# Fitting a minibinder to FAM72

The surface this binder covers on FAM72, a protein from Tubulinosematidae, is a patchwork of short strands and loops. The 71-residue minibinder lays its first and third helices against it, while a C-terminal tail reaches farther along the target. All structures and binding effects described here are computed predictions, not measurements.

Target sequence: MPPKKDLIDNNLEERIYCLICKECKKNIVKFALKSCLLTNQSINFYSTNIISEEISTVNGYYKAHTCKCKVTDVGCINCGSIVGYHIIQPCTRCLNSKNNGHLWMFYESRVISSDSTNEYLLLDTKKKPIVQDIDVDR

Starting binder: MKEKIKRMRKSFESQLLKALGDEKKVKKIMKIYDKGMEKEGYTIKSVFKVRKDILKKFGIELESEKSIKPQ

Structure prediction before any mutation:
Amino acid sequence: MPPKKDLIDNNLEERIYCLICKECKKNIVKFALKSCLLTNQSINFYSTNIISEEISTVNGYYKAHTCKCKVTDVGCINCGSIVGYHIIQPCTRCLNSKNNGHLWMFYESRVISSDSTNEYLLLDTKKKPIVQDIDVDR
Amino acid sequence: MKEKIKRMRKSFESQLLKALGDEKKVKKIMKIYDKGMEKEGYTIKSVFKVRKDILKKFGIELESEKSIKPQ
């Protein structure tokens, strides 16, 4: 199940994380949110939809343990360690629930996270007013 | 691509050594890894497949992959 989505309230508390592979220390994700499972709050993970060339899906798929989503493993291409999973097909329950829409999940035990909220926000504001980021119209 | 595959091979060998602590056994396993790569082809996807098959065949649990599963 994708992490829950929090659309309102004081969501300025949402922190943005940069993830590195715990095994080889390669930076593998530049933008991720931290979440926990609704059914087991002791299980934390990171999620994103913005992936890099430093990770790859593994051929083959299986059903997720709890929610029966169709998923595939995601590995670090610098060292080969499995670092997460990709939701290929959300199950009906996940499609009908409110969540953040992220399909790329990373195990807390397989990554080292760094709070990069300020760096991300600073970069975002610089792009908005000045460069009008050439790719902004898309 | 070829350089990333070489790096992934070295990393897997190192991970096996940490898990098993026996250089001779690791060298034997890496020969099987190399044969698997010849069979599957030299792609990143093949590396993940060959790693997975070896870990399953020999019942090896890498320190970095204990107790992970999608929820």
């Amino acid at each position: 199940m994708p992490p829950k989505k929090d659309l309102i309230d004081n969501n300025l508390e949402e922190r943005i994380y940069c993830l590195i592979c715990k095994e080889c220390k390669k930076n593998i994700v530049k933008f991720a949110l931290k979440s926990c499972l609704l059914t087991n709050q002791s299980i934390n993970f990171y999620s994103t939809n913005i992936i890099s060339e430093e990770i790859s899906t593994v051929n083959g798929y299986y059903k997720a343990h709890t929610c029966k989503c169709k998923v595939t493993d995601v590995g670090c291409i610098n060292c080969g360690s499995i670092v997460g999973y990709h939701i290929i097909q959300p199950c009906t329950r996940c499609l009908n629930s409110k969540n953040n829409g992220h399909l790329w999940m990373f195990y807390e035990s397989r990554v080292i996270s760094s709070d990069s909220t300020n760096e991300y926000l600073l970069l975002d504001t610089k792009k908005k007013p000045i460069v009008q980021d050439i790719d902004v119209d898309r | 691509m070829k350089e990333k595959i070489k790096r992934m091979r070295k990393s897997f060998e190192s991970q096996l050594l940490k898990a098993l602590g026996d250089e001779k056994k690791v060298k034997k396993i890496m020969k099987i890894y190399d044969k698997g790569m010849e069979k599957e082809g030299y792609t990143i996807k093949s590396v993940f497949k060959v790693r997975k098959d070896i870990l399953k065949k020999f019942g090896i649990e890498l320190e970095s992959e204990k107790s992970i599963k999608p929820q």

At the outset, binder M8, I44 and F48 supply nonpolar contacts around target I77, C79 and G80, with polar side chains nearby. Each step edits the best design so far and is compared with it.

## Step 1: E65→Q/P70→T

The predicted effect of E65→Q/P70→T on binding is detrimental. In the starting tail, E65 hydrogen-bonds to the backbone of target I82, and P70 rests against target Y62, V71 and Y85. The variant cannot be placed reliably on the target, so its contacts are unknown. Losing either the charge or the rigid proline ring could matter, and the starting design stays.

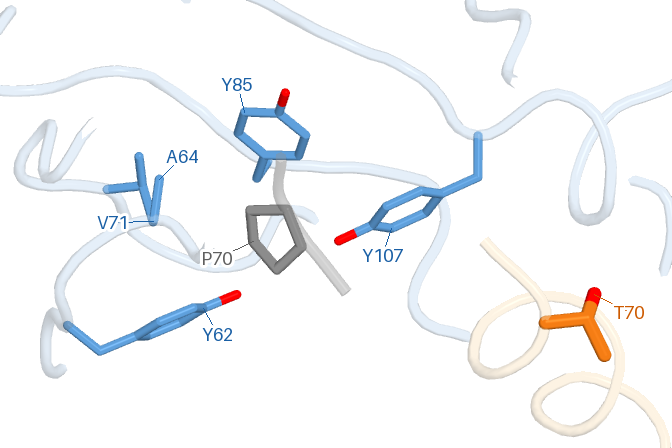
P70→T overlaid on the earlier pose near target Y62, V71 and Y85, with the old side chain gray, the new one orange and target residues blue. Only one of the repeated predictions is pictured each time, with dashes for its possible hydrogen bonds; the discussion ignores those that don't recur across predictions.

## Step 2: R7→D/P70→S

In the R7→D/P70→S variant, predicted recognition of the target is poorer. R7, in helix 1, had hydrogen-bonded to target N78; aspartate is shorter and opposite in charge. Again, no trustworthy pose emerges. Both variants so far replace P70 with a small polar residue, which hints that its ring matters, though neither isolates it. Both edits are dropped.

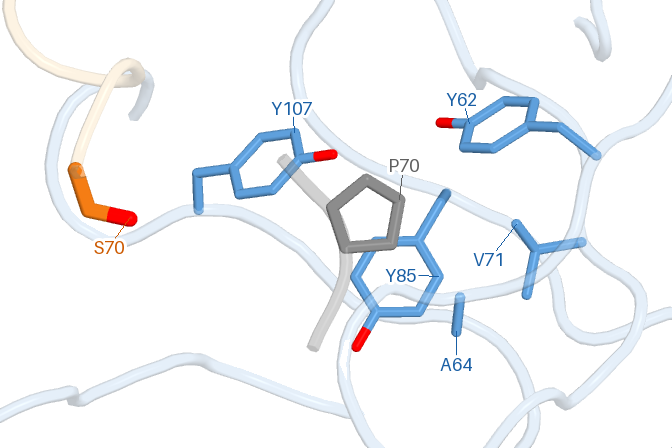
P70→S overlaid on the earlier pose near target Y62, V71 and Y85.

## Step 3: K45→Q

The modeled complex suggests that K45→Q tightens binding. The helix 3 lysine hydrogen-bonded only to target T57. Glutamine bonds to the backbone of both T57 and N59 and lies against V58 and N59. Its amide can donate and accept hydrogen bonds, which probably suits this exposed backbone. Although binder R7 loses its bond to target N78, this becomes the best design so far.

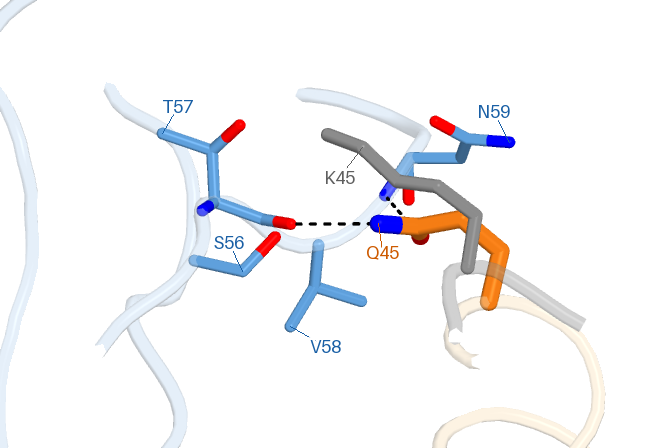
K45→Q beside target S56, T57, V58 and N59.

## Step 4: I68→T

The binding outlook for I68→T is likely neutral. In the current model, this tail isoleucine only grazes target Y107 and S109. Threonine settles against Y107 and hydrogen-bonds to it through its own backbone, and binder R7 regains target N78. These contacts bring no clear advantage, so I68 stays.

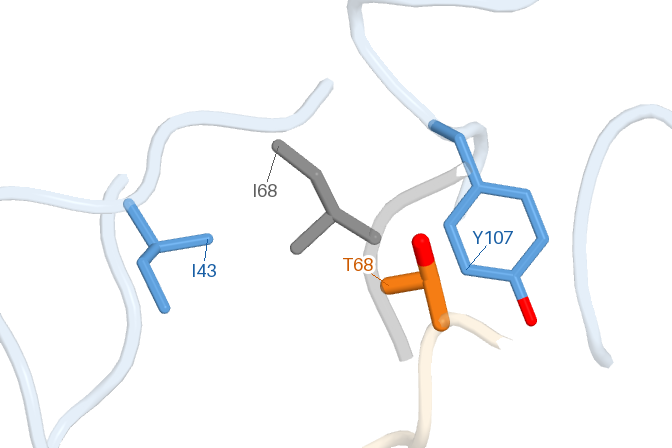
I68→T near target I43 and Y107.

## Step 5: L62→N/K66→L

Variant L62→N/K66→L is predicted to bind about as well as the best design so far. Of these tail residues, L62 just brushes target E23 and K66 holds no lasting contact; neither replacement engages the target. The binder shifts, with R7 recovering target N78 and Q71 leaving target L37. Neither edit is kept.

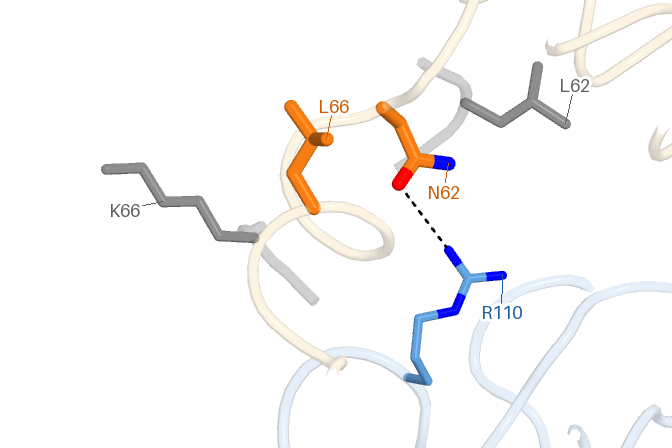
L62→N/K66→L near target R110, with the old binder overlaid on the new pose.

## Step 6: S11→Y/K18→R

When S11→Y/K18→R is introduced, the modeled complex is tighter. Both positions lie in helix 1. Serine touched only target C79, whereas the tyrosine ring spreads across E23, C24 and C79. K18 had no persistent contact in the current model, but arginine forms a salt bridge with target E23.

Binder R7 also engages target N78 more fully, while K4 leaves target I77. Broader packing and charge pairing could both contribute, and the two edits go forward together.

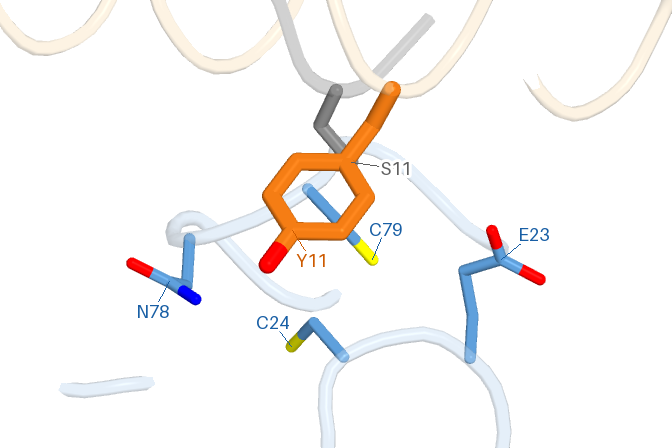
S11→Y among target E23, C24, N78 and C79.

## Step 7: Q15→H/K69→Y

The computed effect of Q15→H/K69→Y on binding is strongly detrimental. Q15, in helix 1, lay against target E23 and hydrogen-bonded to S81. Histidine bonds to E23 but gives up S81. In the tail, tyrosine only skims target Y107, where lysine had no stable contact. Binder Q45 also loses a bond to target S56. The missing hydrogen bonds may contribute, but hardly explain so large a drop. The pair is discarded.

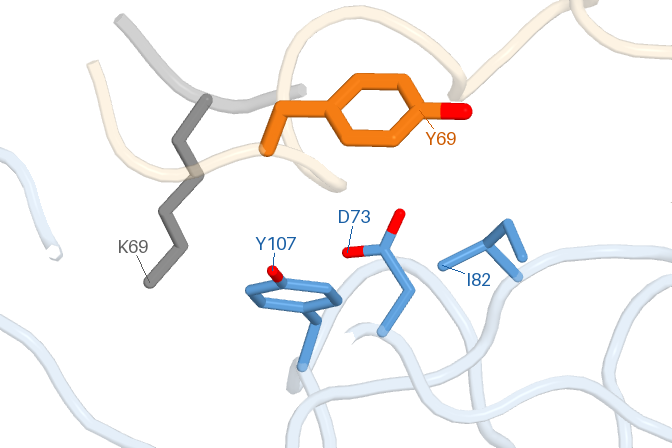
K69→Y near target D73, I82 and Y107, with the old binder overlaid on the new pose.

## Step 8: M8→F/Q45→Y

With M8→F/Q45→Y, predicted recognition is far poorer. In helix 1, methionine lay on target I77 and C79, while phenylalanine shifts to C79 and G80. Y45 still touches target N59 but loses glutamine's hydrogen bonds to S56, T57 and N59.

Binder K4 and F48 pick up target I77, but R7 loosens its hold on N78, and Q15 trades S81 for the C79 backbone. The bulky rings may disturb a close polar fit, though their effects cannot be separated. Neither is kept.

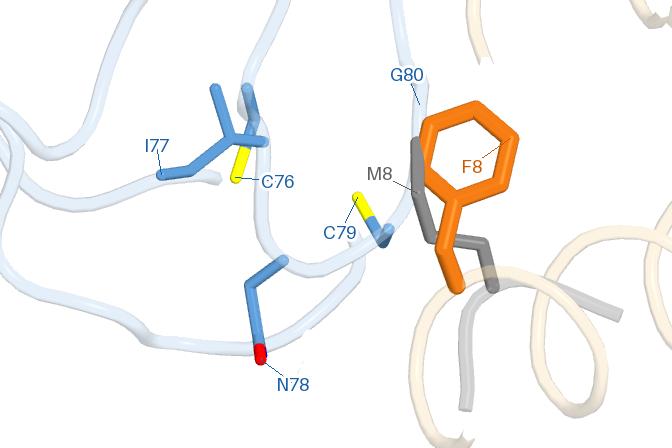
M8→F beside target I77, N78, C79 and G80.

## Step 9: Q45→R

Modeling suggests that Q45→R loosens binding. Arginine makes a hydrogen bond to target N59, abandoning glutamine's contacts with S56, T57 and V58. New tail contacts with target A64, H65 and T66 do not compensate. Taken with the lysine and tyrosine results, this suggests that the site prefers a compact, neutral amide to a longer or bulkier side chain. Q45 stays.

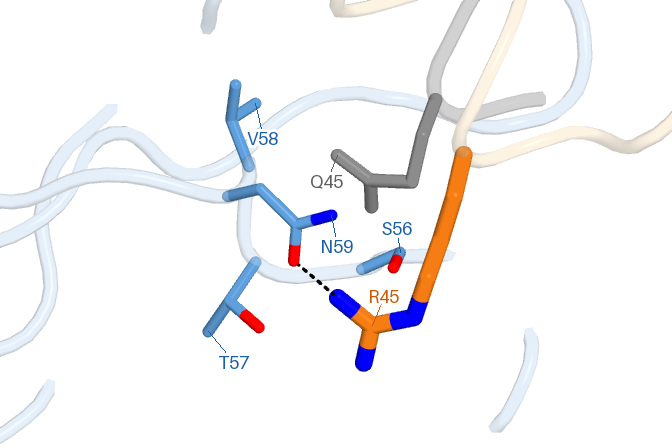
Q45→R beside target S56, T57, V58 and N59.

## Step 10: R18→N

The binding outlook for R18→N is likely negative, by a wide margin. Arginine formed the salt bridge with target E23, and the asparagine variant yields no dependable pose. Asparagine is short and uncharged, so reach and positive charge probably both count here, with arginine apparently holding the pairing more steadily than the earlier lysine. R18 stays.

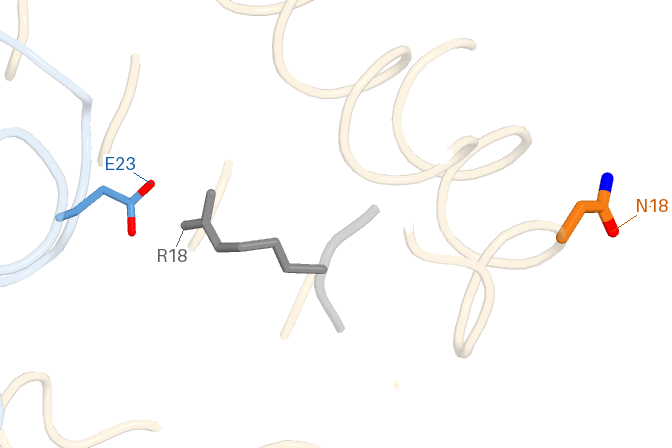
R18→N overlaid on the earlier pose near target E23.

## Step 11: Y11→S/S67→E

Variant Y11→S/S67→E behaves as a weaker binder in the prediction. Serine hydrogen-bonds to the backbone of target C79 but cannot cover E23 and C24 as tyrosine did. In the tail, S67 had no regular partner, and glutamate scarcely reaches target S109. Binder R7 also loses its bond to the target N78 backbone. The result fits a useful role for the ring, although E67 may share the blame. Both edits are dropped.

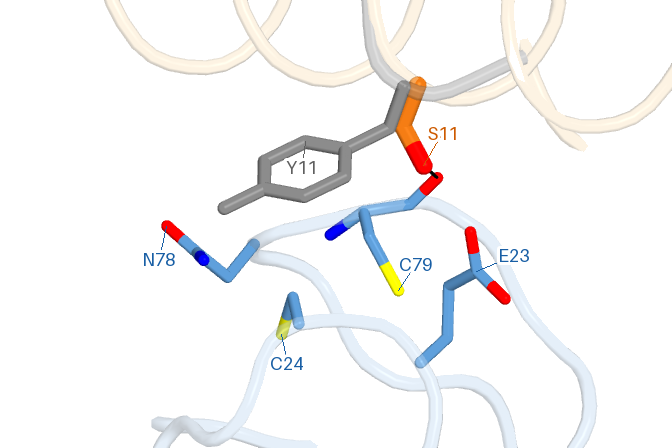
Y11→S among target E23, C24, N78 and C79.

## Step 12: S64→N/Q71→F

With S64→N/Q71→F in the tail, the complex is predicted to be tighter. S64 barely met target S109, whereas asparagine rests on K22 and hydrogen-bonds to E23. Terminal Q71 had no settled contact in the current model, but phenylalanine nestles against target A64, T66 and Y85. Binder E65 also gains contact with target S81.

A polar attachment near the tail's base and an aromatic one at its tip may together steady it. The pair joins the best design so far.

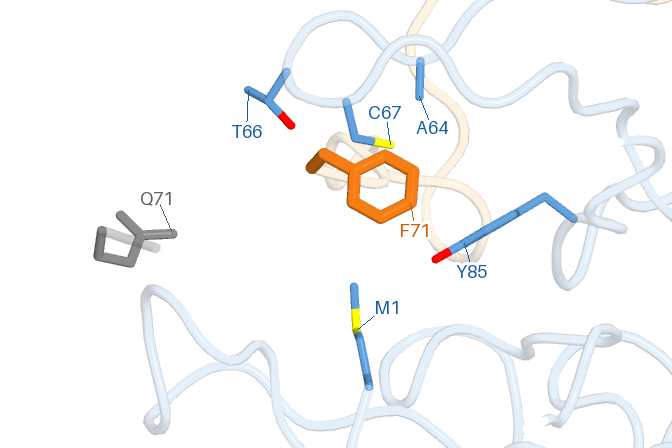
Q71→F near target A64, T66 and Y85, with the old binder overlaid on the new pose.

## Step 13: I29→L

The predicted effect of I29→L on binding is neutral. This position is in helix 2, and neither side chain keeps contact with the target. A conservative swap away from the interface plausibly changes little, and I29 stays.

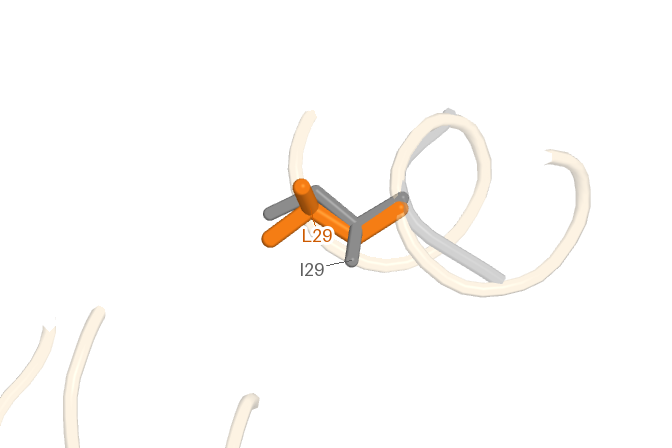
I29→L, with no target residue close enough to draw.

## Step 14: V26→T/I68→D

In the V26→T/I68→D variant, predicted recognition is about unchanged. Position 26, in helix 2, stays off the target either way. I68 only brushed target I43, Y107, S109 and R110, while aspartate hydrogen-bonds to S109 and forms a salt bridge with R110. The charges match, but the pair offers no clear gain and is not kept.

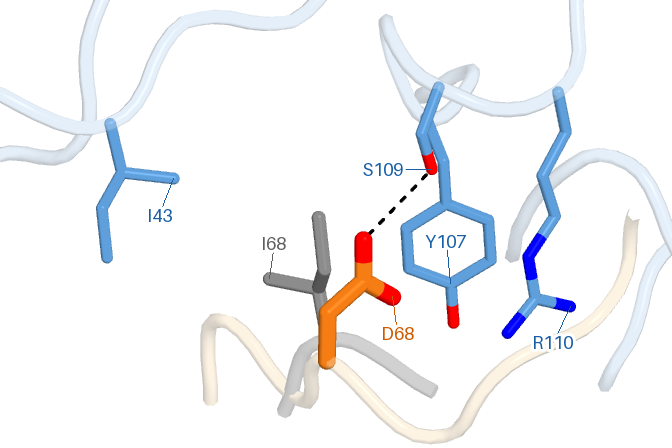
I68→D near target I43, Y107, S109 and R110.

## Step 15: I29→L/I68→D

The model suggests that I29→L/I68→D leaves binding essentially unchanged. L29 again stays clear of the target. D68 replaces isoleucine's glancing contacts with the same bonds to target S109 and R110, and also leans on Y107. Neither edit goes forward.

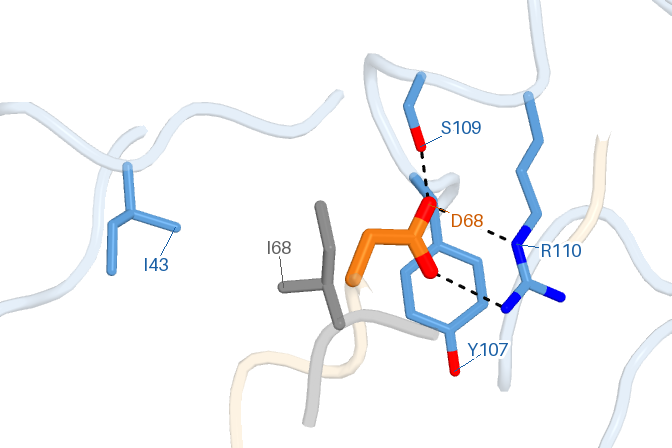
I68→D beside target Y107, S109 and R110.

## Step 16: I68→D

The binding outlook for I68→D alone is likely neutral. Aspartate again bonds to target S109 and R110, which isoleucine hardly touched, while binder E65 loses its bond to the target I82 backbone. Polar contacts on a flexible tail may only repay the cost of shedding water and holding still, which would also fit the threonine result. I68 stays.

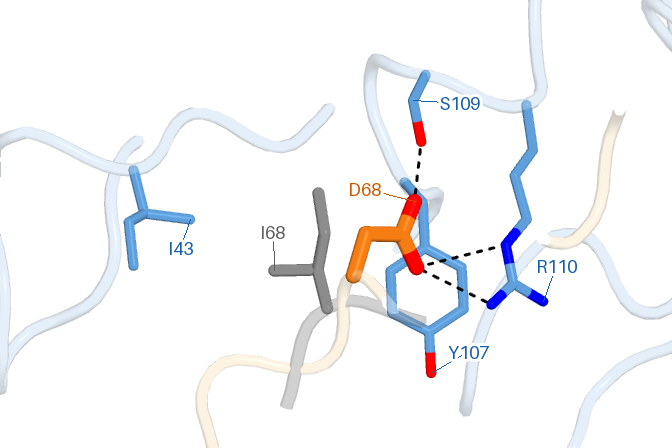
I68→D alone, near target I43, Y107, S109 and R110.

## What this target wants from a binder

The best design overall comes from step 12 and carries S11→Y/K18→R/K45→Q/S64→N/Q71→F. It is predicted to bind far better than the start, with a confidently modeled interface.

Final binder: MKEKIKRMRKYFESQLLRALGDEKKVKKIMKIYDKGMEKEGYTIQSVFKVRKDILKKFGIELENEKSIKPF

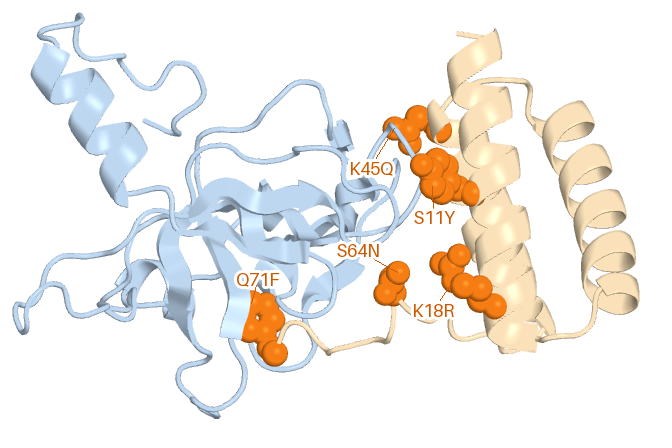
The final complex, with the target pale blue, the binder pale orange and side chains that differ from the start as orange spheres.

The predictions favor a nonpolar center, with binder M8 and I44 on target I77, and F48 over target V58, G75 and G80. Around it, binder R7 hydrogen-bonds to target N78, Q15 to S81, and R51 to the G80 backbone. None of these binder positions was edited alone, so the case for them rests mostly on their contacts.

The clearest preferences are a neutral amide at binder position 45, facing target S56 through N59, and a long, positive side chain at 18, facing target E23. Paired edits also support an aromatic ring at 11 over target C24 and C79, an amide at 64 near target E23, and a ring at 71 beside P70, both resting on target Y85.

The predictions argue against lysine or arginine at 45 and asparagine at 18. With less certainty, they disfavor aromatic rings at 8 and 45, histidine at 15, and small polar residues at 11 or 70. The edits tried in helix 2 and at 68 bring no predicted gain, even when they add a salt bridge.